Target, a bacterial DUF3846 domain-containing protein: MNPDFSQNGTWIYIDPDEQSIEQIEETLDLDTLCDLLRCEATDMEELGGPFLAYIDGEGASQERQTEWEFNENPFWGPMLIVKIGKEESWLETCDEEDLAVIEPLVKFLC

Starting design, a 65-residue minibinder: SLSFSEKEVEKYAEIVVNALRANGIEVTEKDIELIKELLREADPGNPKKDLFKIFHKVQKIKRAQ

Here is the predicted structure of the unmutated complex.
């Protein structure tokens, strides 16, 4: 009955300190998200289409983190991109087509 | 329609509450009222996205407490 938001899959991880965009396989839960995003609480942003982004949920951390852009909008620190599923699962694994959509929209400022 | 019906709000609120509790987050009556209000404001065109966004918004609020 209840959806399982803890889900194993392949997601898109962006780290502006490394200037990297990579697919990672992870089972998503709150602790893992906080570790990936280097924060104590996460926030979520809509990116367009089926994509949502997990980001650092603490506003003040923007001043301590590397600024970059997604689709001409500013962001700070790492991001984990997930894909809303069309079927029974809440999330769907991000594939090479999804990466090809995301990569051109990322602009590292440094 | 431009919004979820009250039956849909009740149904989806229960799903969000159950997901929050499954993730170890305490959910009070006040939290349930917030979830329902967020559902009433949501675009019903993509219920999965709405529920996912509401889940994460509420978990952020609860972890800040």
């Amino acid at each position: 009955m209840n959806p399982d938001f803890s889900q194993n899959g392949t997601w898109i991880y962006i780290d502006p300190d490394e200037q990297s965009i990579e697919q990672i396989e992870e089972t998503l839960d709150l602790d893992t998200l906080c570790d990936l995003l280097r924060c104590e609480a996460t926030d979520m942003e809509e990116l367009g289409g089926p994509f949502l982004a997990y980001i650092d949920g603490e506003g003040a951390s923007q001043e301590r983190q590397t600024e970059w852009e997604f689709n001409e909008n500013p962001f700070w620190g790492p991001m984990l991109i997930v894909k809303i599923g069309k079927e029974e699962s809440w999330l769907e694994t991000c594939d090479e087509e999804d990466l090809a959509v995301i990569e051109p929209l990322v602009k590292f400022l440094c | 329609s431009l919004s979820f019906s009250e039956k849909e709000v009740e149904k989806y609120a229960e799903i969000v509450v159950n997901a929050l509790r499954a993730n170890g987050i305490e959910v009070t009556e006040k939290d349930i009222e917030l979830i329902k209000e967020l559902l009433r404001e949501a675009d019903p065109g993509n219920p999965k996205k709405d529920l996912f966004k509401i889940f994460h918004k509420v978990q952020k609020i609860k972890r800040a407490q």

The binder lays its third helix across a hydrophobic patch formed by target Phe5, Met44, Leu52, Tyr54, Ile84, Trp90 and Leu91, with help from its first helix. Around the patch lie the target's Leu30, the acidic Asp43 and Glu46, and a loop running through Gly85 to Ser89. All structures and outcomes here are computed predictions, with nothing measured in a lab.

## Step 1: Lys60

The first edit puts glutamine in place of Lys60, a helix 3 residue that forms a salt bridge with target Asp43 and hydrogen-bonds to the backbone of target Gly57. Predicted binding is much stronger, and this design becomes the parent, the best so far and the basis for further edits.

Gln60 rests against target Leu30 and hydrogen-bonds to Thr42, while binder His56 switches its hydrogen bond from target Tyr54 to Thr42. This neutral network is probably worth more than a salt bridge competing with water.

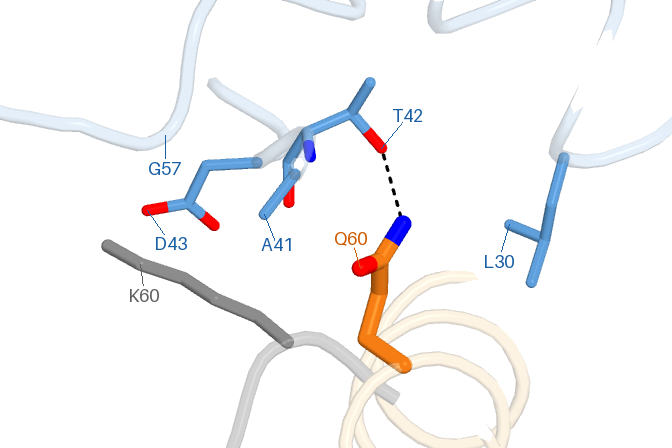
Glutamine (orange) in place of Lys60 (gray), with target Leu30, Thr42, Asp43 and Gly57 in blue. Each close-up shows one of several predicted models, with close polar atoms joined by dashes; the description keeps to bonds found in a majority of the models.

## Step 2: Ala22

Asparagine goes in place of Ala22, which sits on helix 1 without lasting contact with the target. Predicted binding is about the same, so the parent stays. Asn22 finds no steady partner either, which likely explains the indifference.

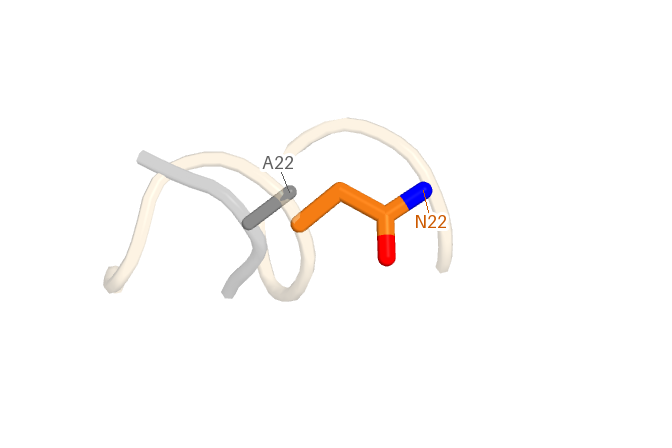
Asparagine in place of Ala22, with no target residue near enough to show.

## Step 3: Lys48

Lys48 on helix 3 lies against target Ile84 and Trp90 and hydrogen-bonds to the backbone of Gly85, Glu87 and Ser89. Threonine in its place is expected to reduce affinity and is dropped.

Thr48 still touches Ile84 and Trp90, but the hydrogen bonds are gone. Threonine seems too short to do what lysine does, which is to carry a donor group out to the loop's carbonyls.

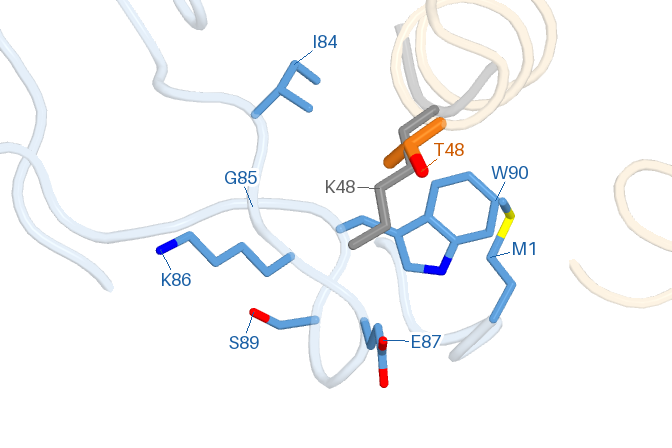
Threonine in place of Lys48, beside the target loop from Ile84 to Trp90.

## Step 4: Lys49

Next comes alanine in place of Lys49, which touches target Pro50 and Leu52 from helix 3 and hydrogen-bonds to the Gly49 backbone. Predicted binding is stronger, and the edit joins the parent.

Ala49 tucks against target Glu46 and Leu52. Since the gain comes despite a lost hydrogen bond, a small side chain may simply fit this spot better.

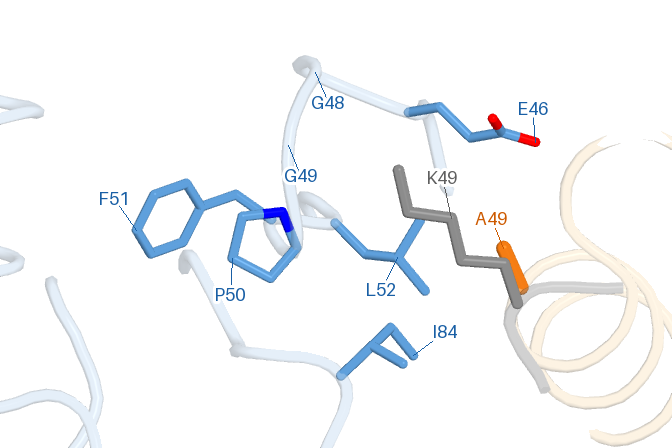
Alanine in place of Lys49, near target Glu46, Gly49, Pro50 and Leu52.

## Step 5: Lys7

Here alanine stands in place of Lys7, a helix 1 residue with no regular target partner. Expected affinity hardly moves, and the edit is left behind. Ala7 is also away from the interface, where trimming a side chain should matter little.

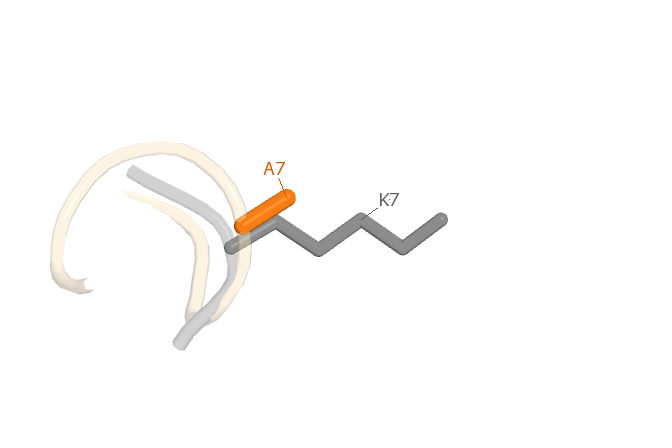
Alanine in place of Lys7, with no target residue within drawing range.

## Step 6: Ala22

Asparagine in place of Ala22 is tried on the parent carrying Ala49, where Ala22 still has no steady target contact. Predicted binding is essentially unchanged, and alanine stays. Asn22 only grazes target Asn2, apparently too lightly to count.

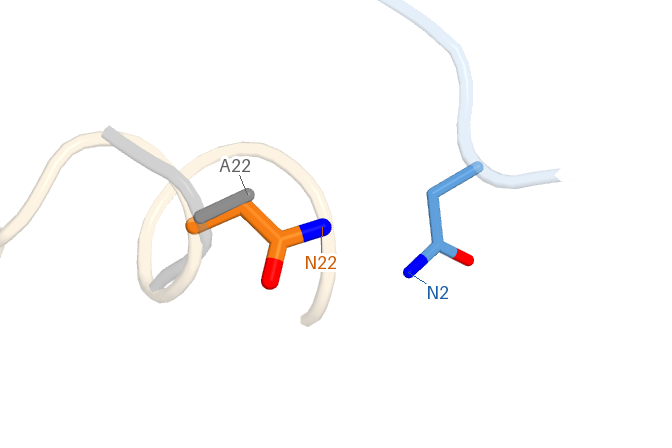
Asparagine in place of Ala22, near target Asn2.

## Step 7: Lys48

This step puts arginine in place of Lys48, the residue that bonds to the target's loop backbone while leaning on Ile84 and Trp90. The predicted affinity is about level with the parent's, so lysine is retained.

Arg48 preserves the hydrogen bonds to target Gly85, Glu87 and Ser89 and adds packing against Gly85 and Lys86. Either long, positively charged donor appears able to do the job.

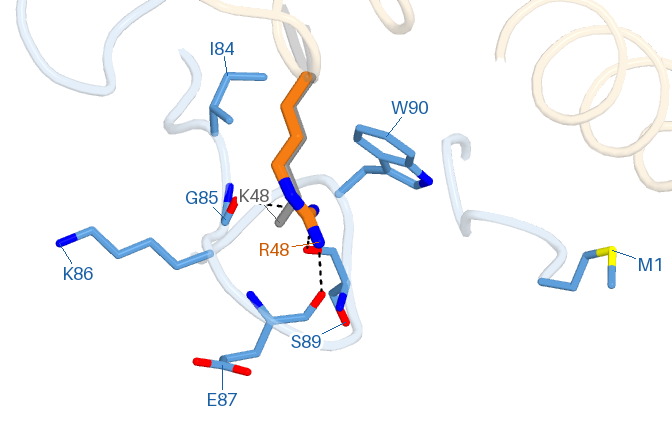
Arginine in place of Lys48, with target Ile84, Gly85, Lys86, Glu87, Ser89 and Trp90.

## Step 8: Phe55

Phe55 on helix 3 sits against target Phe5. With tryptophan in its place, predicted binding is weaker, and the parent stands.

Trp55 meets the same Phe5 and gains no new partner, while binder Ala19 and Ala49 lose touch with target Pro3 and Glu46, respectively. The bigger ring may nudge the binder out of register.

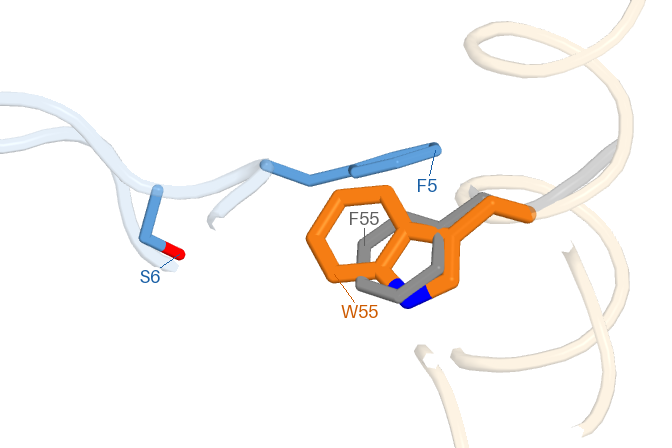
Tryptophan in place of Phe55, next to target Phe5 and Ser6.

## Step 9: Gln59 and Arg63

Two edits arrive together near the end of helix 3: serine in place of Gln59 and leucine in place of Arg63. Both old residues touch target Leu30, and Arg63 also forms a salt bridge with Asp31. The pair is expected to reduce affinity, and neither edit is kept.

Ser59 scarcely reaches Leu30, while Leu63 keeps that contact but cannot pair with Asp31. Either loss could be responsible.

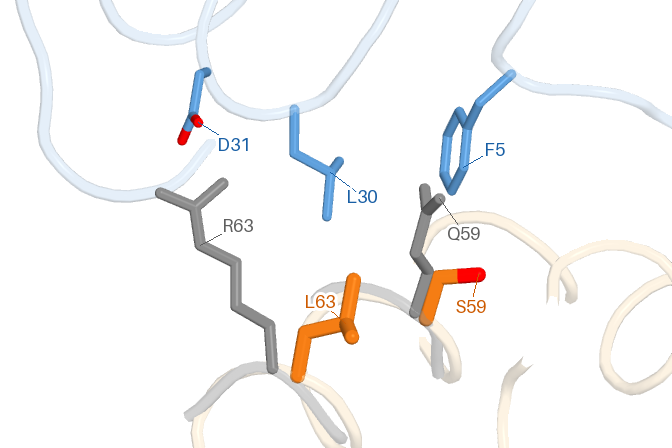
Serine in place of Gln59 and leucine in place of Arg63, with target Phe5, Leu30 and Asp31.

## Step 10: Phe52

Leucine goes in place of Phe52, which points from helix 3 into the hydrophobic patch, touching target Phe5, Met44, Leu52, Ile84 and Leu91. The edit is expected to enhance affinity and is carried forward.

The binder's new Leu52 contacts target Phe5, Leu52 and Trp90. The shorter list of partners does not by itself explain the gain, though a smaller, flexible hydrophobic group may settle in more easily than a rigid ring.

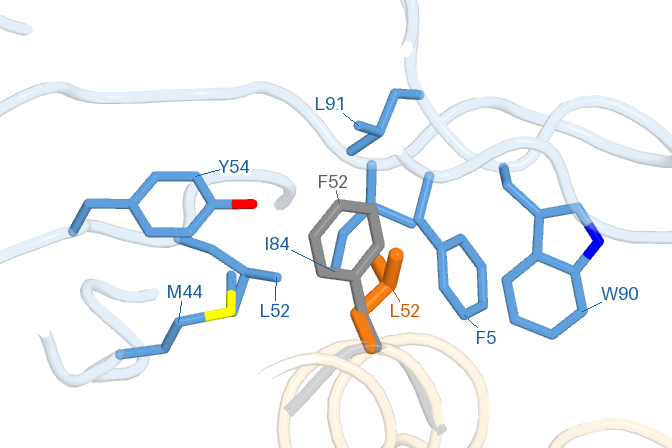
Leucine in place of Phe52, among target Phe5, Met44, Leu52, Ile84, Trp90 and Leu91.

## Step 11: Asn46

The edit is glutamine in place of Asn46, a binder loop residue that just brushes target Glu46 and Ile84. Predicted binding holds steady, and the parent is unchanged. Gln46 brushes only Ile84, so either amide seems peripheral to the interface.

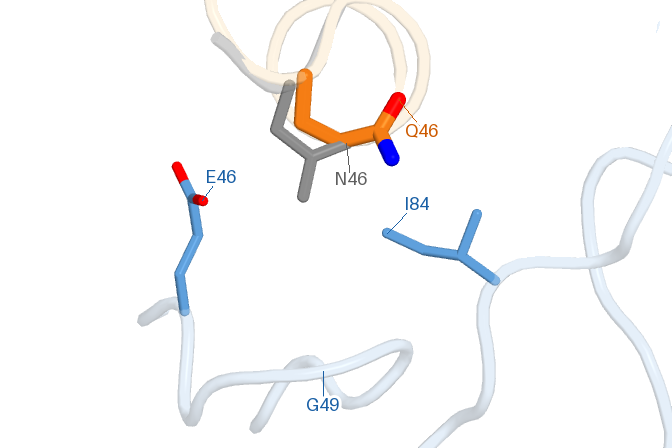
Glutamine in place of Asn46, near target Glu46, Gly49 and Ile84.

## Step 12: Gln60

Lysine returns in place of Gln60, which touches target Leu30 and hydrogen-bonds to both the side chain and backbone of Thr42. Predicted binding is far weaker, so glutamine stays.

Lys60 regains its links to target Asp43 and Gly57 but gives up Thr42 and Leu30, and binder His56 again bonds to target Tyr54. This mirrors step 1 in a different parent, supporting the idea that engaging Thr42 matters more than matching the charge of Asp43.

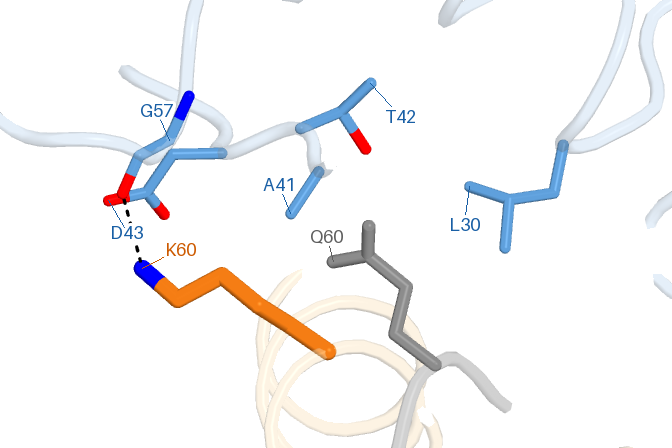
Lysine in place of Gln60, with target Leu30, Ala41, Thr42, Asp43 and Gly57.

## Step 13: Leu52

Asparagine is put in place of the binder's Leu52, which nestles among target Phe5, Leu52 and Trp90. Expected affinity falls, and the edit is discarded.

Asn52 keeps target Phe5 and Leu52 but loses Trp90. Asparagine is close to leucine in size, so the likely cost is polarity: its amide sheds water without finding a hydrogen-bond partner on the target.

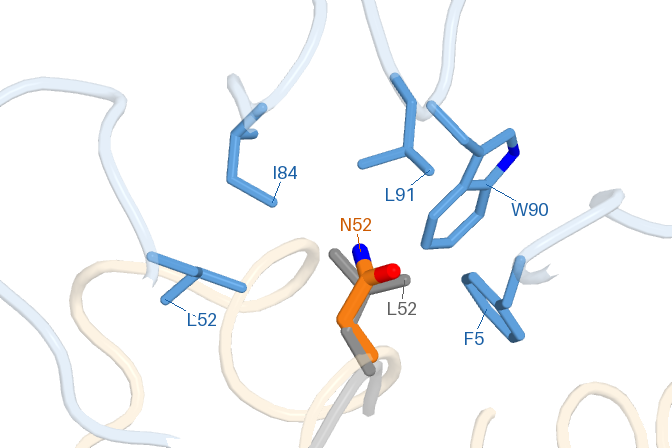
Asparagine in place of binder Leu52, facing target Phe5, Leu52 and Trp90.

## Step 14: Lys48

Now serine goes in place of Lys48, with its packing against target Ile84 and Trp90 and its bonds to the loop backbone. This is expected to reduce affinity sharply, and the parent keeps lysine.

Ser48 holds only the hydrogen bond to the backbone of target Ser89. It also loses the packing that threonine preserved, which suggests that lysine's hydrocarbon stem contributes along with its charged tip.

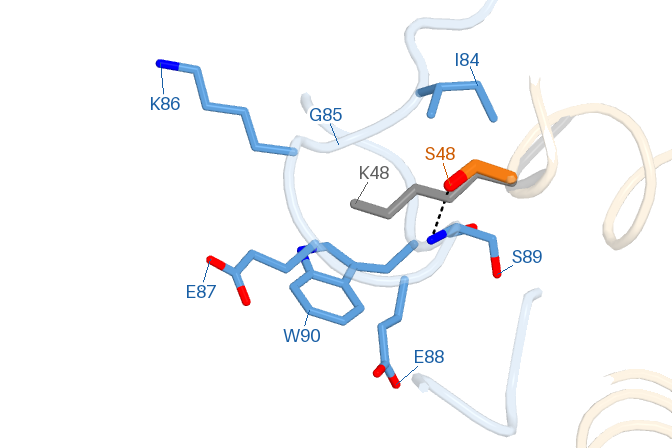
Serine in place of Lys48, beside target residues Ile84 through Trp90.

## Step 15: His56

His56, in the middle of helix 3, hydrogen-bonds to target Thr42 and lies against Met44 and Tyr54. Arginine in its place makes predicted binding much weaker and is not adopted.

The variant has no reliably predicted binding arrangement, so its contacts cannot be read. Possibly a long, charged side chain cannot occupy the niche that suits a compact ring.

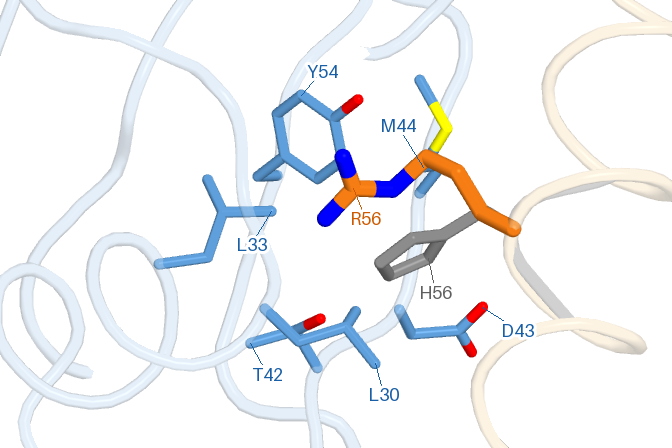
Arginine in place of His56, overlaid on the parent's pose, with target Thr42, Asp43, Met44 and Tyr54.

## Step 16: Lys48

This edit sets phenylalanine in place of Lys48, the hydrogen-bond donor to target Gly85, Glu87 and Ser89. Modelled affinity drops steeply, and lysine remains.

Phe48 touches target Met1, Ile84, Lys86, Glu87 and Trp90, but its ring cannot make those hydrogen bonds. Binder Leu52 also slips off target Leu52 and Trp90. Hydrophobic bulk appears to be no substitute for bonding to the loop.

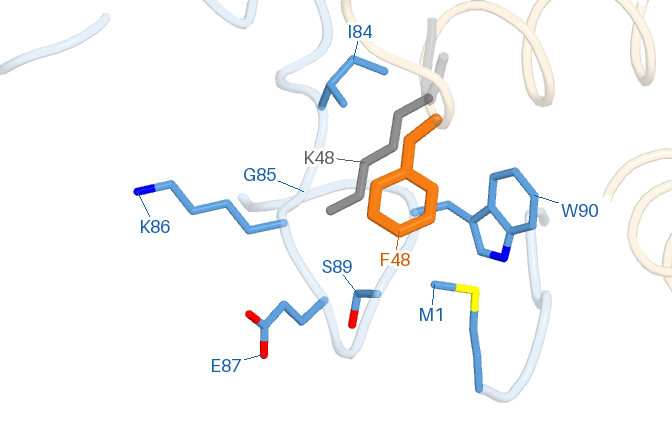
Phenylalanine in place of Lys48, with target Met1 and the loop from Ile84 to Trp90.

## Step 17: Ala49

Leucine is tried in place of Ala49, which in this parent touches target Glu46. Predicted binding is far weaker, so alanine is kept.

Leu49 reaches target Glu46 and Leu52, but the binder's own Leu52 loses its contact with that target leucine. The added bulk may displace a useful neighbour, consistent with alanine also outperforming lysine here.

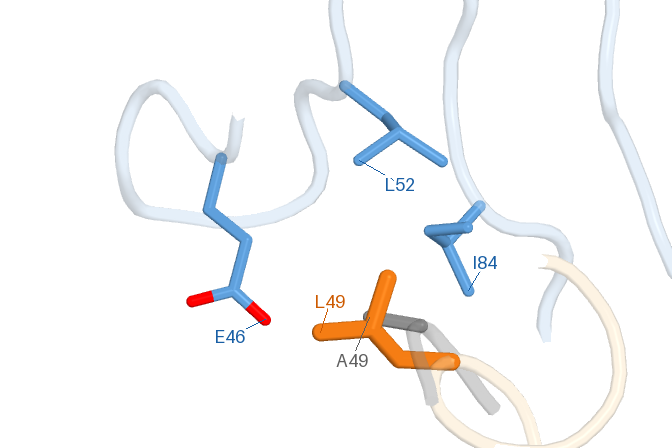
Leucine in place of Ala49, near target Glu46, Leu52 and Ile84.

## Step 18: Leu51 and Leu52

Helix 3 receives tryptophan in place of Leu51 and tyrosine in place of Leu52. Both leucines touch target Trp90, and the second also meets target Phe5 and Leu52. Together the edits are expected to reduce affinity greatly, and both are dropped.

No trustworthy pose emerges for this variant. Two large aromatics could overfill the centre of the interface, but their effects cannot be separated.

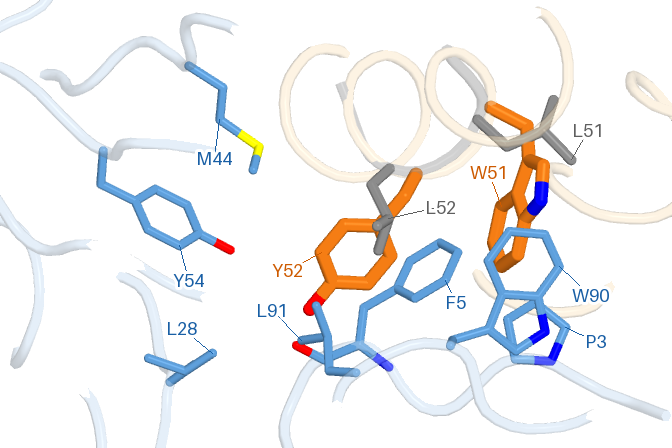
Tryptophan in place of Leu51 and tyrosine in place of Leu52, overlaid on the parent's pose, with target Phe5, Met44, Tyr54, Trp90 and Leu91.

## Step 19: Ala22 and Leu51

Asparagine in place of Ala22 is combined with valine in place of Leu51. Ala22 has no stable target contact, while Leu51 leans on target Trp90. Predicted binding is stronger, and both edits are kept.

Asn22 now hydrogen-bonds to the backbone of target Asn2 and Pro3 and rests against Asp4, whose backbone gains a bond from binder Asn23. Val51 touches target Phe5 as well as Trp90. The smaller valine may let the target's N-terminal segment settle against helix 1. However, Asn22 alone makes no difference in earlier parents and Val51 is never tried alone, so the credit belongs to the pair.

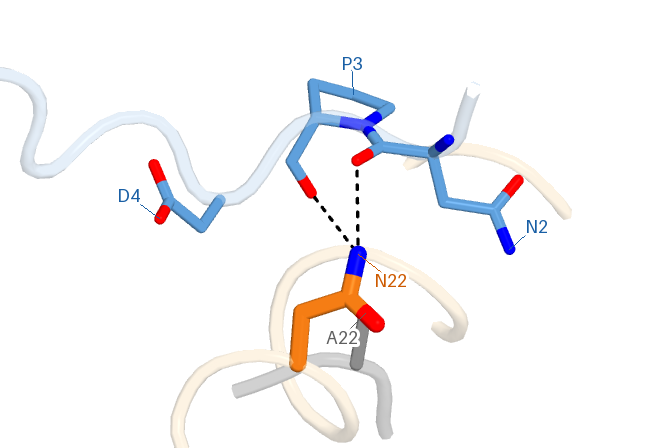
Asparagine in place of Ala22, with target Asn2, Pro3 and Asp4.

## What the target wants

The best design overall is the one from step 19: SLSFSEKEVEKYAEIVVNALRNNGIEVTEKDIELIKELLREADPGNPKADVLKIFHKVQQIKRAQ

It carries Asn22, Ala49, Val51, Leu52 and Gln60. Its interface is modelled with confidence, and its predicted binding is much stronger than the starting design's.

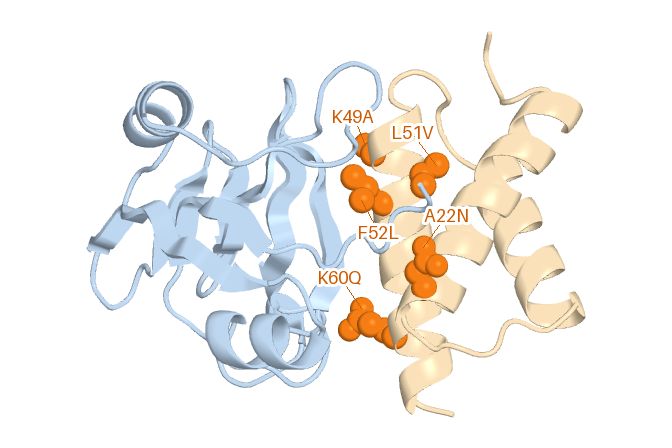
The final complex, with the target in pale blue, the binder in pale orange and side chains that differ from the start as orange spheres.

At the centre, the predictions favor moderately sized hydrophobic side chains against target Phe5, Leu52 and Trp90. That means leucine at binder position 52, phenylalanine over tryptophan at 55, and a small alanine at 49. Valine at 51 is favored together with asparagine at 22, which bonds to the target's N-terminal backbone.

Around that centre, they favor hydrogen bonds with the proper reach. Position 48 calls for lysine or arginine to engage the backbone of target Gly85, Glu87 and Ser89, while binder His56 and Gln60 converge on target Thr42. Binder Gln59 and Arg63, tested only as a pair, are worth retaining beside target Leu30 and Asp31.

The predictions disfavor short or aromatic residues at 48, bulk at 49, asparagine at 52, paired large aromatics at 51 and 52, arginine at 56, and lysine at 60, despite the salt bridge it offers.